The target is the transcription elongation factor Spt5 from Thermoproteota.

Target sequence: METQKRSTRFYAIRTTAGQEINVALLIENRVKASKLDIRSIIVPPGIKGYIILEAPGLHIVYEAIRDIKHVKGQAPGLVSFDDVERALVPKPVIEGLSPGDTVEIIAGPFRGMKATVVRVELAKNEVVLNILESSFPLQITVPGDYVKLVKKKE

Starting minibinder: MKRKFKVAAYLNEKGEIEAYIRLEPDEEDEFQLPSEEALKLAEKLIKEKGASLYEAEIEDNKIKLKKLN

A model of the two together, with the target as the first chain:
């Protein structure tokens, strides 16, 4: 009987920042030489100091990383498939925003100001905002990554 | 010792690997089949981040990549 899906989990491993690929390659060599059941090795873009191993259990992960240079001594952290997916391809923040929400601008010339969402342009990853702290009506469009949610409109 | 396997990889401006997912075991190692989860992640990396498929060869802890298409 064919097994539909083998049990698997993802583990985040702390590494020295900048050494992620070197650590991944050392682990890959050990996995091959010792035939460990490490099903994937993932180096996510953008975030430093971590790699992700896919394995059926933690003891296999410990064997894979034992005595590997640049692996830090913190225990591996269990991460969900959704967290791995977000690390590889982050969702735009604006997918959680609705008109009427209050956001804080965290980048650009309006950094530090609060605003109300007018509309969300998902295809462009942009959000149209009314600036709350302006002495006159001011509507701006910013990249979705320039904002964080402060308060949902009820 | 030389070995070859397929990866989905995203390279930086210097041509260095920035993201790496092993897709298939080498031809002599059937034990390490890629999971459905890893294949799904690789497909997403290719489609959404512009990663490419490469044949990877590791020798003496150095990696060489050959783009597959």
């Amino acid at each position: 009987m064919e097994t539909q899906k083998r049990s698997t989990r993802f583990y985040a491993i702390r590494t020295t920042a900048g050494q992620e690929i070197n650590v991944a390659l050392l682990i890959e060599n050990r996995v091959k030489a010792s035939k460990l059941d490490i099903r994937s090795i993932i180096v996510p873009p953008g975030i430093k100091g971590y790699i992700i191993l896919e394995a059926p259990g933690l003891h296999i992960v410990y064997e894979a990383i034992r005595d590997i240079k640049h692996v830090k001594g913190q225990a591996p952290g269990l991460v969900s498939f959704d967290d791995v997916e977000r690390a590889l391809v982050p969702k735009p923040v604006i997918e959680g925003l609705s008109p009427g929400d209050t956001v804080e601008i965290i980048a650009g010339p309006f950094r530090g100001m609060k605003a109300t969402v007018v509309r969300v342009e998902l295809a462009k990853n942009e959000v149209v905002l009314n600036i709350l702290e302006s002495s006159f009506p001011l509507q701006i469009t910013v990249p979705g990554d320039y904002v964080k949610l402060v308060k949902k409109k009820e | 010792m030389k070995r070859k396997f397929k990866v989905a990889a995203y390279l930086n401006e210097k041509g260095e690997i920035e993201a790496y997912i092993r897709l298939e075991p080498d031809e002599e190692d059937e034990f390490q089949l890629p999971s459905e989860e890893a294949l799904k992640l690789a497909e997403k990396l290719i489609k959404e981040k512009g990663a490419s498929l490469y044949e990877a060869e590791i020798e003496d802890n150095k990696i060489k990549l050959k783009k597959l298409n």

All structures and binding effects here are computed estimates that experiments would have to confirm.

Is the binder swap F31H affinity-enhancing, affinity-reducing or neutral? Affinity-enhancing, by prediction, so it is carried forward. The phenylalanine, on the third strand, rests against target K35, while histidine makes no lasting contact. Binder L33 now meets target T3 and Q4, so the benefit may be indirect.

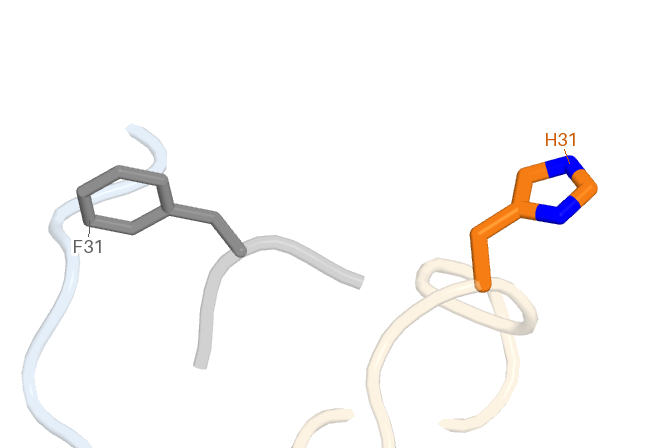
F31H, with the old binder laid onto the new pose, the old side chain gray and the new orange; target residues, blue in other close-ups, are too distant to draw. The close-ups each come from a single predicted structure, whose polar contacts are dashed; the discussion ignores those that don't recur across predictions.

What does P34S do to affinity? It leaves predicted affinity about the same, and proline stays. This loop residue only grazes target E2, T3 and Q4, and serine has no steady partner, so there seems little direct contact to lose.

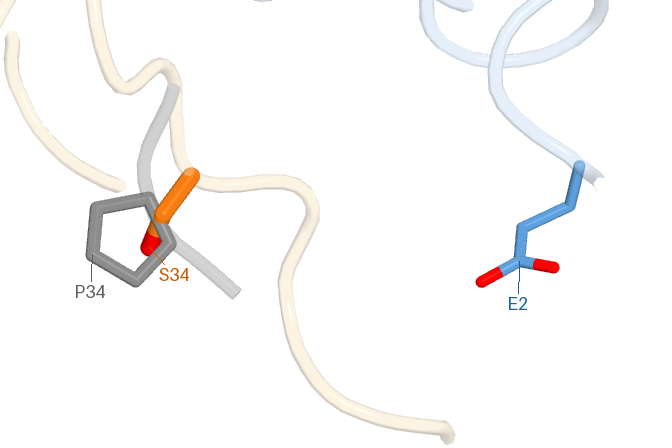
P34S beside target E2.

How is binding affected by F5Y? Hardly at all in the prediction, and the swap is set aside. Both rings lie against target E28 from the binder's first strand, and tyrosine's hydroxyl brings no apparent advantage.

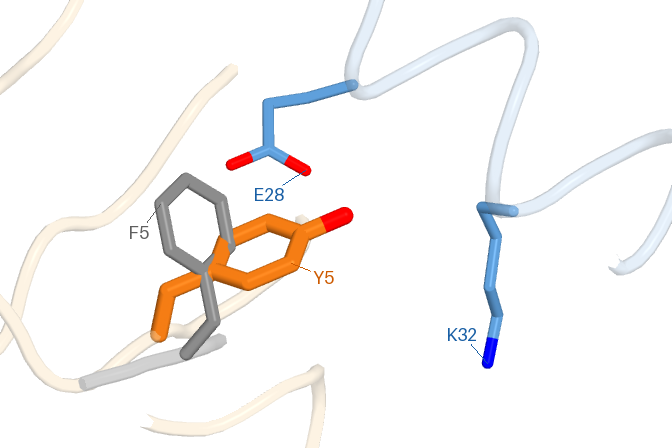
F5Y with target E28 and K32.

Does I17H damage binding? It does; predicted binding suffers greatly. Both side chains reach from a binder loop to I21 on a target helix. A polar histidine is probably a poor replacement for isoleucine against that hydrophobic partner. Binder R22 also loses its hydrogen bond to the backbone of target R39.

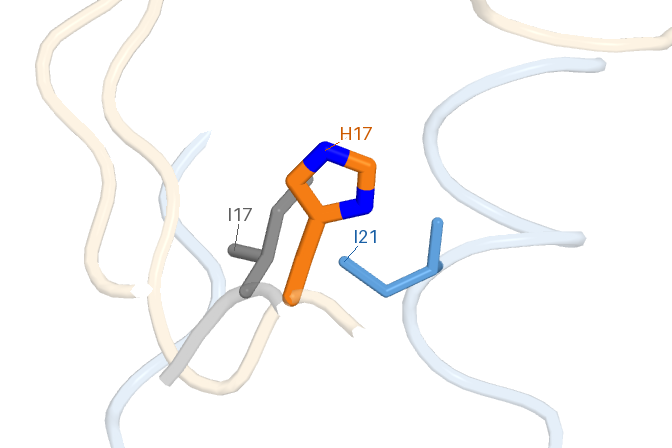
I17H with target I21.

Is the binder improved by F5H together with P25V? It appears so in the model, and both are kept. Histidine lies against target E28 as phenylalanine did, and neither residue at position 25, on the second strand, holds a target contact. Nearby, binder E27 gains a salt bridge to target K32. This candidate alone cannot show which swap helps.

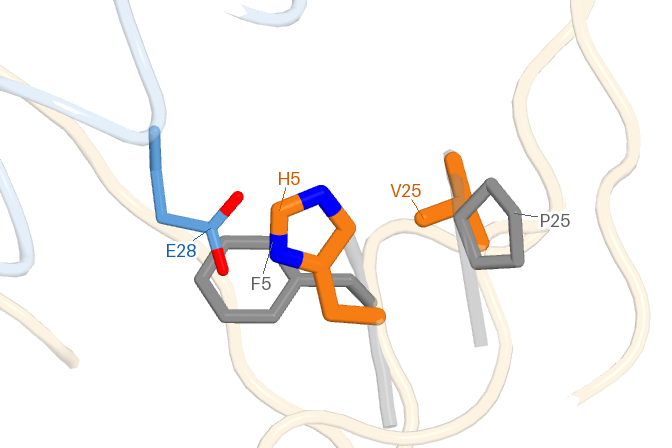
F5H and P25V, with target E28.

Does L45F leave binding intact? Yes, predicted binding is essentially untouched, and leucine stays. From the binder's helix, leucine meets target L88, and phenylalanine extends to V89 too. Binder E48 loses its own contact with V89, so the ring may simply trade one contact for another.

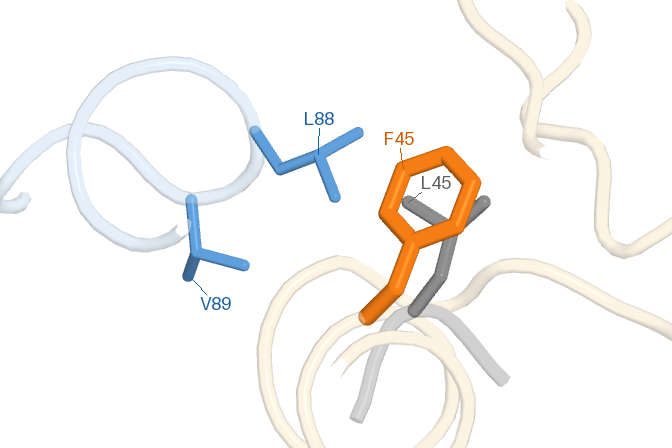
L45F with target L88 and V89.

Do E36G and L41E together enhance affinity, reduce it or neither? They are predicted to reduce it sharply, and no reliable binding pose emerges. Both lie in the binder's helix. E36 only brushes target Q4 and K5, but L41 nestles among target F10, F81, V84, E85 and L88. A negative charge in that largely hydrophobic patch is the likelier culprit, though glycine could also weaken the helix.

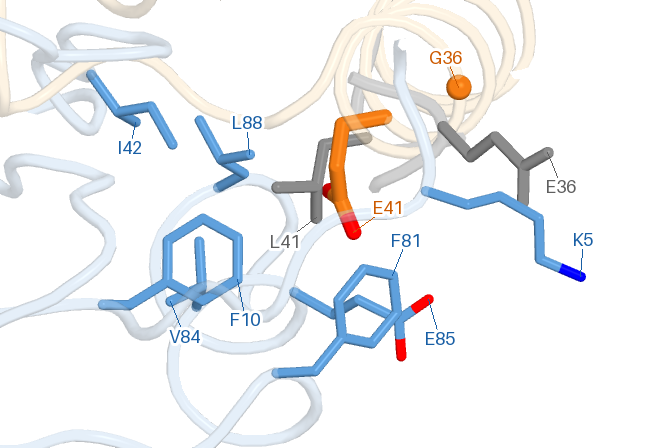
L41E and E36G laid onto the earlier pose, with target K5, F10, I42, F81, V84, E85 and L88.

What does H5F do to affinity? It raises predicted affinity, and the candidate becomes the best design so far. The restored phenylalanine meets target E28 as histidine did, and binder R3 gains a salt bridge to that glutamate. The earlier paired gain therefore points to P25V. Valine suits a strand better than proline does, so it may help by shaping the binder.

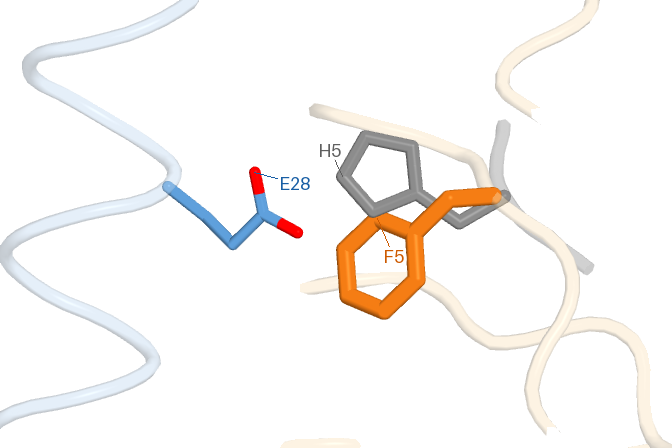
H5F with target E28.

How is binding affected by R3Y? Negatively, according to the model. Arginine on the first strand forms a salt bridge with target E28 and a hydrogen bond to its backbone. Tyrosine lies against target N29 and K32 but makes neither bond. That loss seems to outweigh any relief from removing a positive charge near K32.

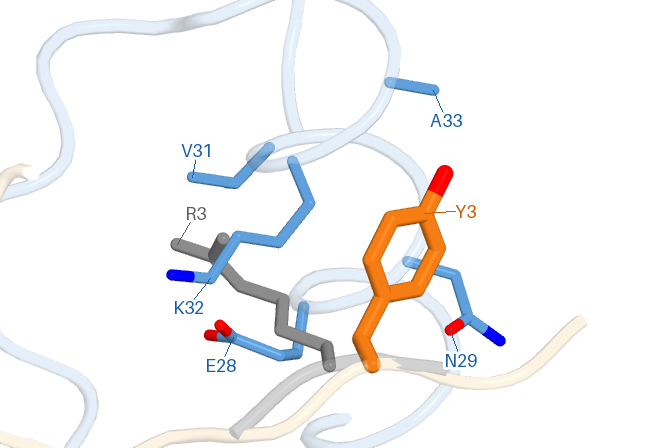
R3Y with target E28, N29, V31, K32 and A33.

Does L45F damage binding now that F5 is back? It doesn't; predicted binding is stable, and leucine again stays. Here leucine only skims target L88 and V89, while phenylalanine settles against both. The fuller contact brings no clear gain, perhaps because binder E30 loses its salt bridge to target K32.

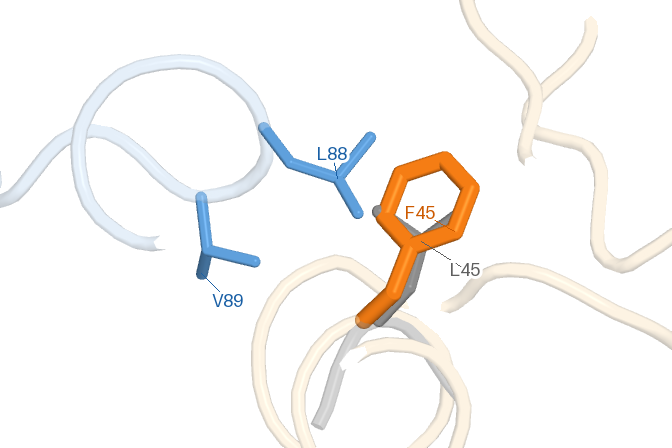
L45F in the updated binder, with target L88 and V89.

Is the binder improved by E27F? It appears not; predicted binding worsens. The ring still touches target K32 from the second strand but cannot replace glutamate's salt bridge. The bridges from binder E30 to K32 and from binder R3 to target E28 also disappear, suggesting that this region depends on paired charges.

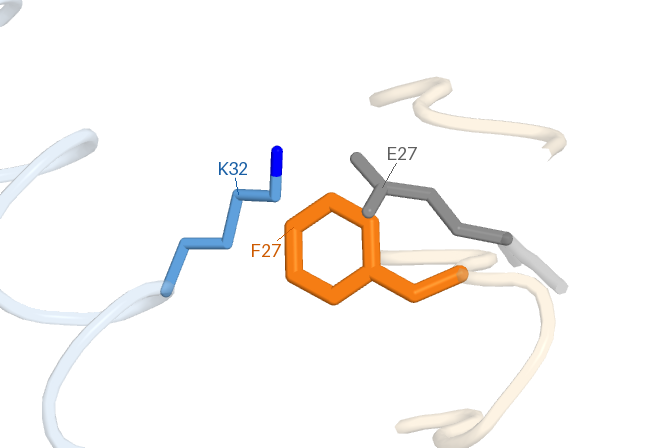
E27F with target K32.

Does A38Y leave binding intact? No, it severely impairs predicted binding. The small alanine in the binder's helix just reaches target S40 and E54. Tyrosine presses against target S40, I42, F81, V84 and L88, but the pose shifts and binder Y20 loses its backbone hydrogen bond to target V43. The bulky ring probably wedges the paired strands apart.

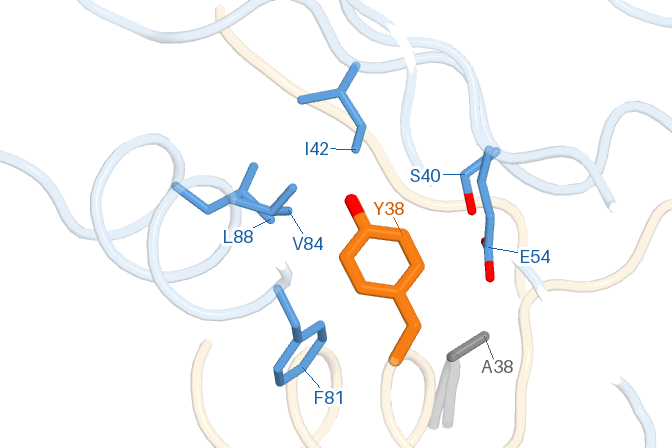
A38Y, with the old binder laid onto the new pose, among target S40, I42, E54, F81, V84 and L88.

Is H31F combined with L45F affinity-enhancing, affinity-reducing or neutral? Affinity-reducing, in the prediction. F45 again meets target L88 and V89, while neither residue at position 31 has a steady target partner. Since L45F alone is neutral in this design, the loss points to H31F, although that position's contacts do not explain why.

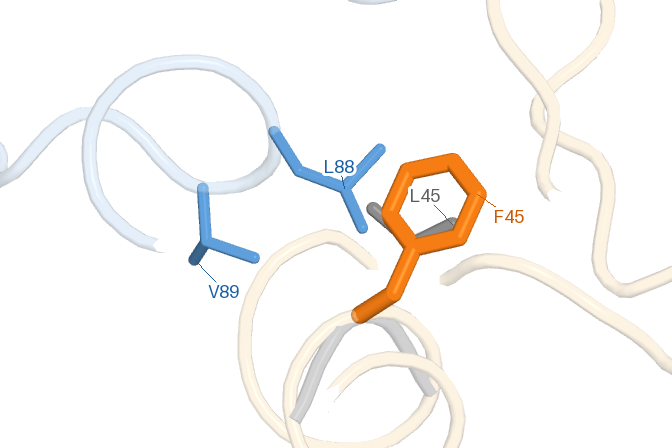
L45F in the candidate that also carries H31F, with target L88 and V89.

What do A19R and L23S together do to affinity? They lower predicted affinity drastically, leaving no dependable pose. On the binder's second strand, A19 sits against target P45, and L23 is only at the fringe of target R39. Arginine may be too large for its spot, or serine may destabilize the binder; the two effects cannot be separated.

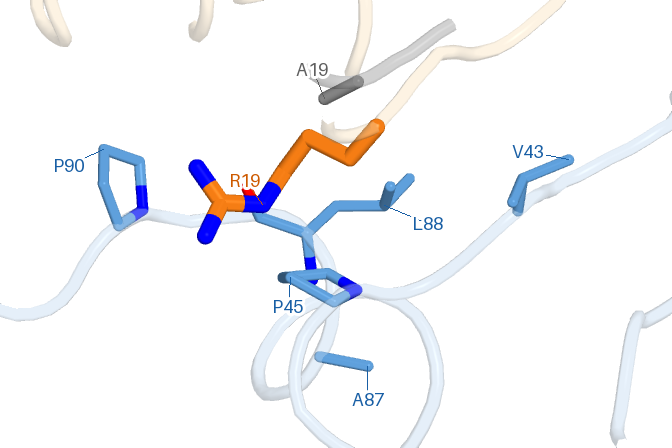
A19R, from the candidate with L23S, near target V43, P45, A87, L88 and P90.

How is binding affected by E24S with L33K? Very negatively, the model predicts. E24, on the second strand, scarcely reaches target M1. Loop residue L33 lies against target E2 and T3 and makes a backbone hydrogen bond with Q4. Neither replacement keeps a steady contact. Losing hold of the target's N-terminal stretch is a plausible cause, but neither swap is tested alone.

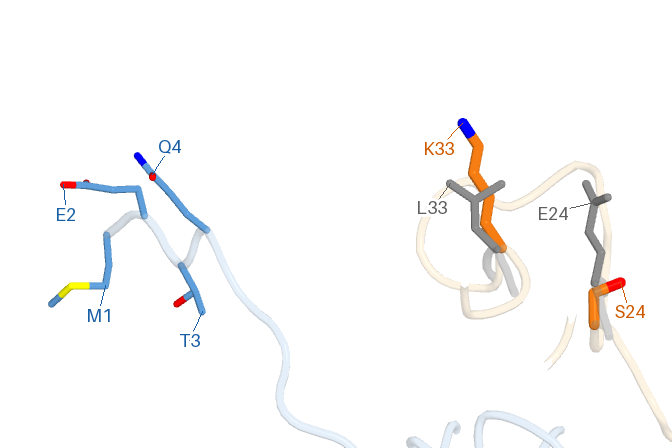
L33K and E24S with target M1, E2, T3 and Q4.

Does I21E damage binding? It does; predicted binding suffers badly, and the model cannot place the binder with confidence. The binder's I21 projects from its second strand onto target I42 and L88. Glutamate would bring a charge between these hydrophobic side chains, where shedding its water is probably too costly.

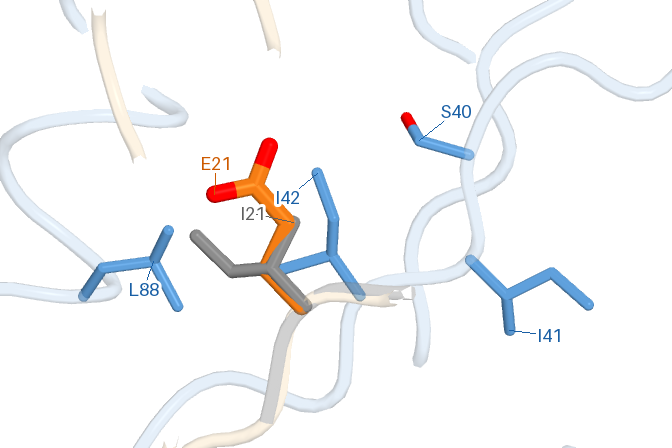
I21E with target S40, I41, I42 and L88.

The best design overall carries P25V and F31H. It is predicted to bind far better than the start, with a confidently modelled interface, although neither new side chain holds a steady target contact.

Final minibinder: MKRKFKVAAYLNEKGEIEAYIRLEVDEEDEHQLPSEEALKLAEKLIKEKGASLYEAEIEDNKIKLKKLN

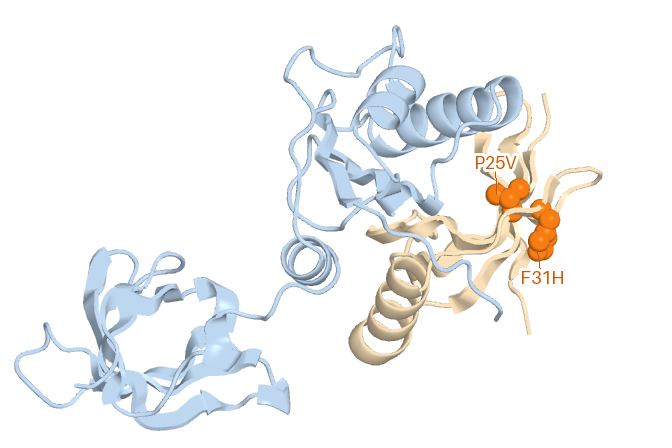
The final complex, with the target pale blue, the binder pale orange and the side chains changed by P25V and F31H as orange spheres.

For this target, the predictions favor a binder strand that pairs with the target's own, through backbone hydrogen bonds from binder Y20 to target V43 and binder R22 to target I41. Around it they favor hydrophobic side chains: binder I17 against target I21, binder I21 against target I42 and L88, and probably binder L41 against target F10, F81, V84 and L88. Charged or polar replacements at these positions are best avoided.

Target E28 and K32 appear to want opposite charges, supplied by binder R3 and R22 for the first and binder E27 and E30 for the second. Aromatic rings at binder positions 3 and 27 are poor substitutes, whereas position 5 takes phenylalanine or tyrosine. Binder position 38 should stay small, and extra bulk at 45 gains nothing. Evidence from paired swaps more tentatively supports keeping binder A19 and L33. Finally, the predictions favor valine at 25 and histidine at 31, which seem to help the rest of the binder meet the target.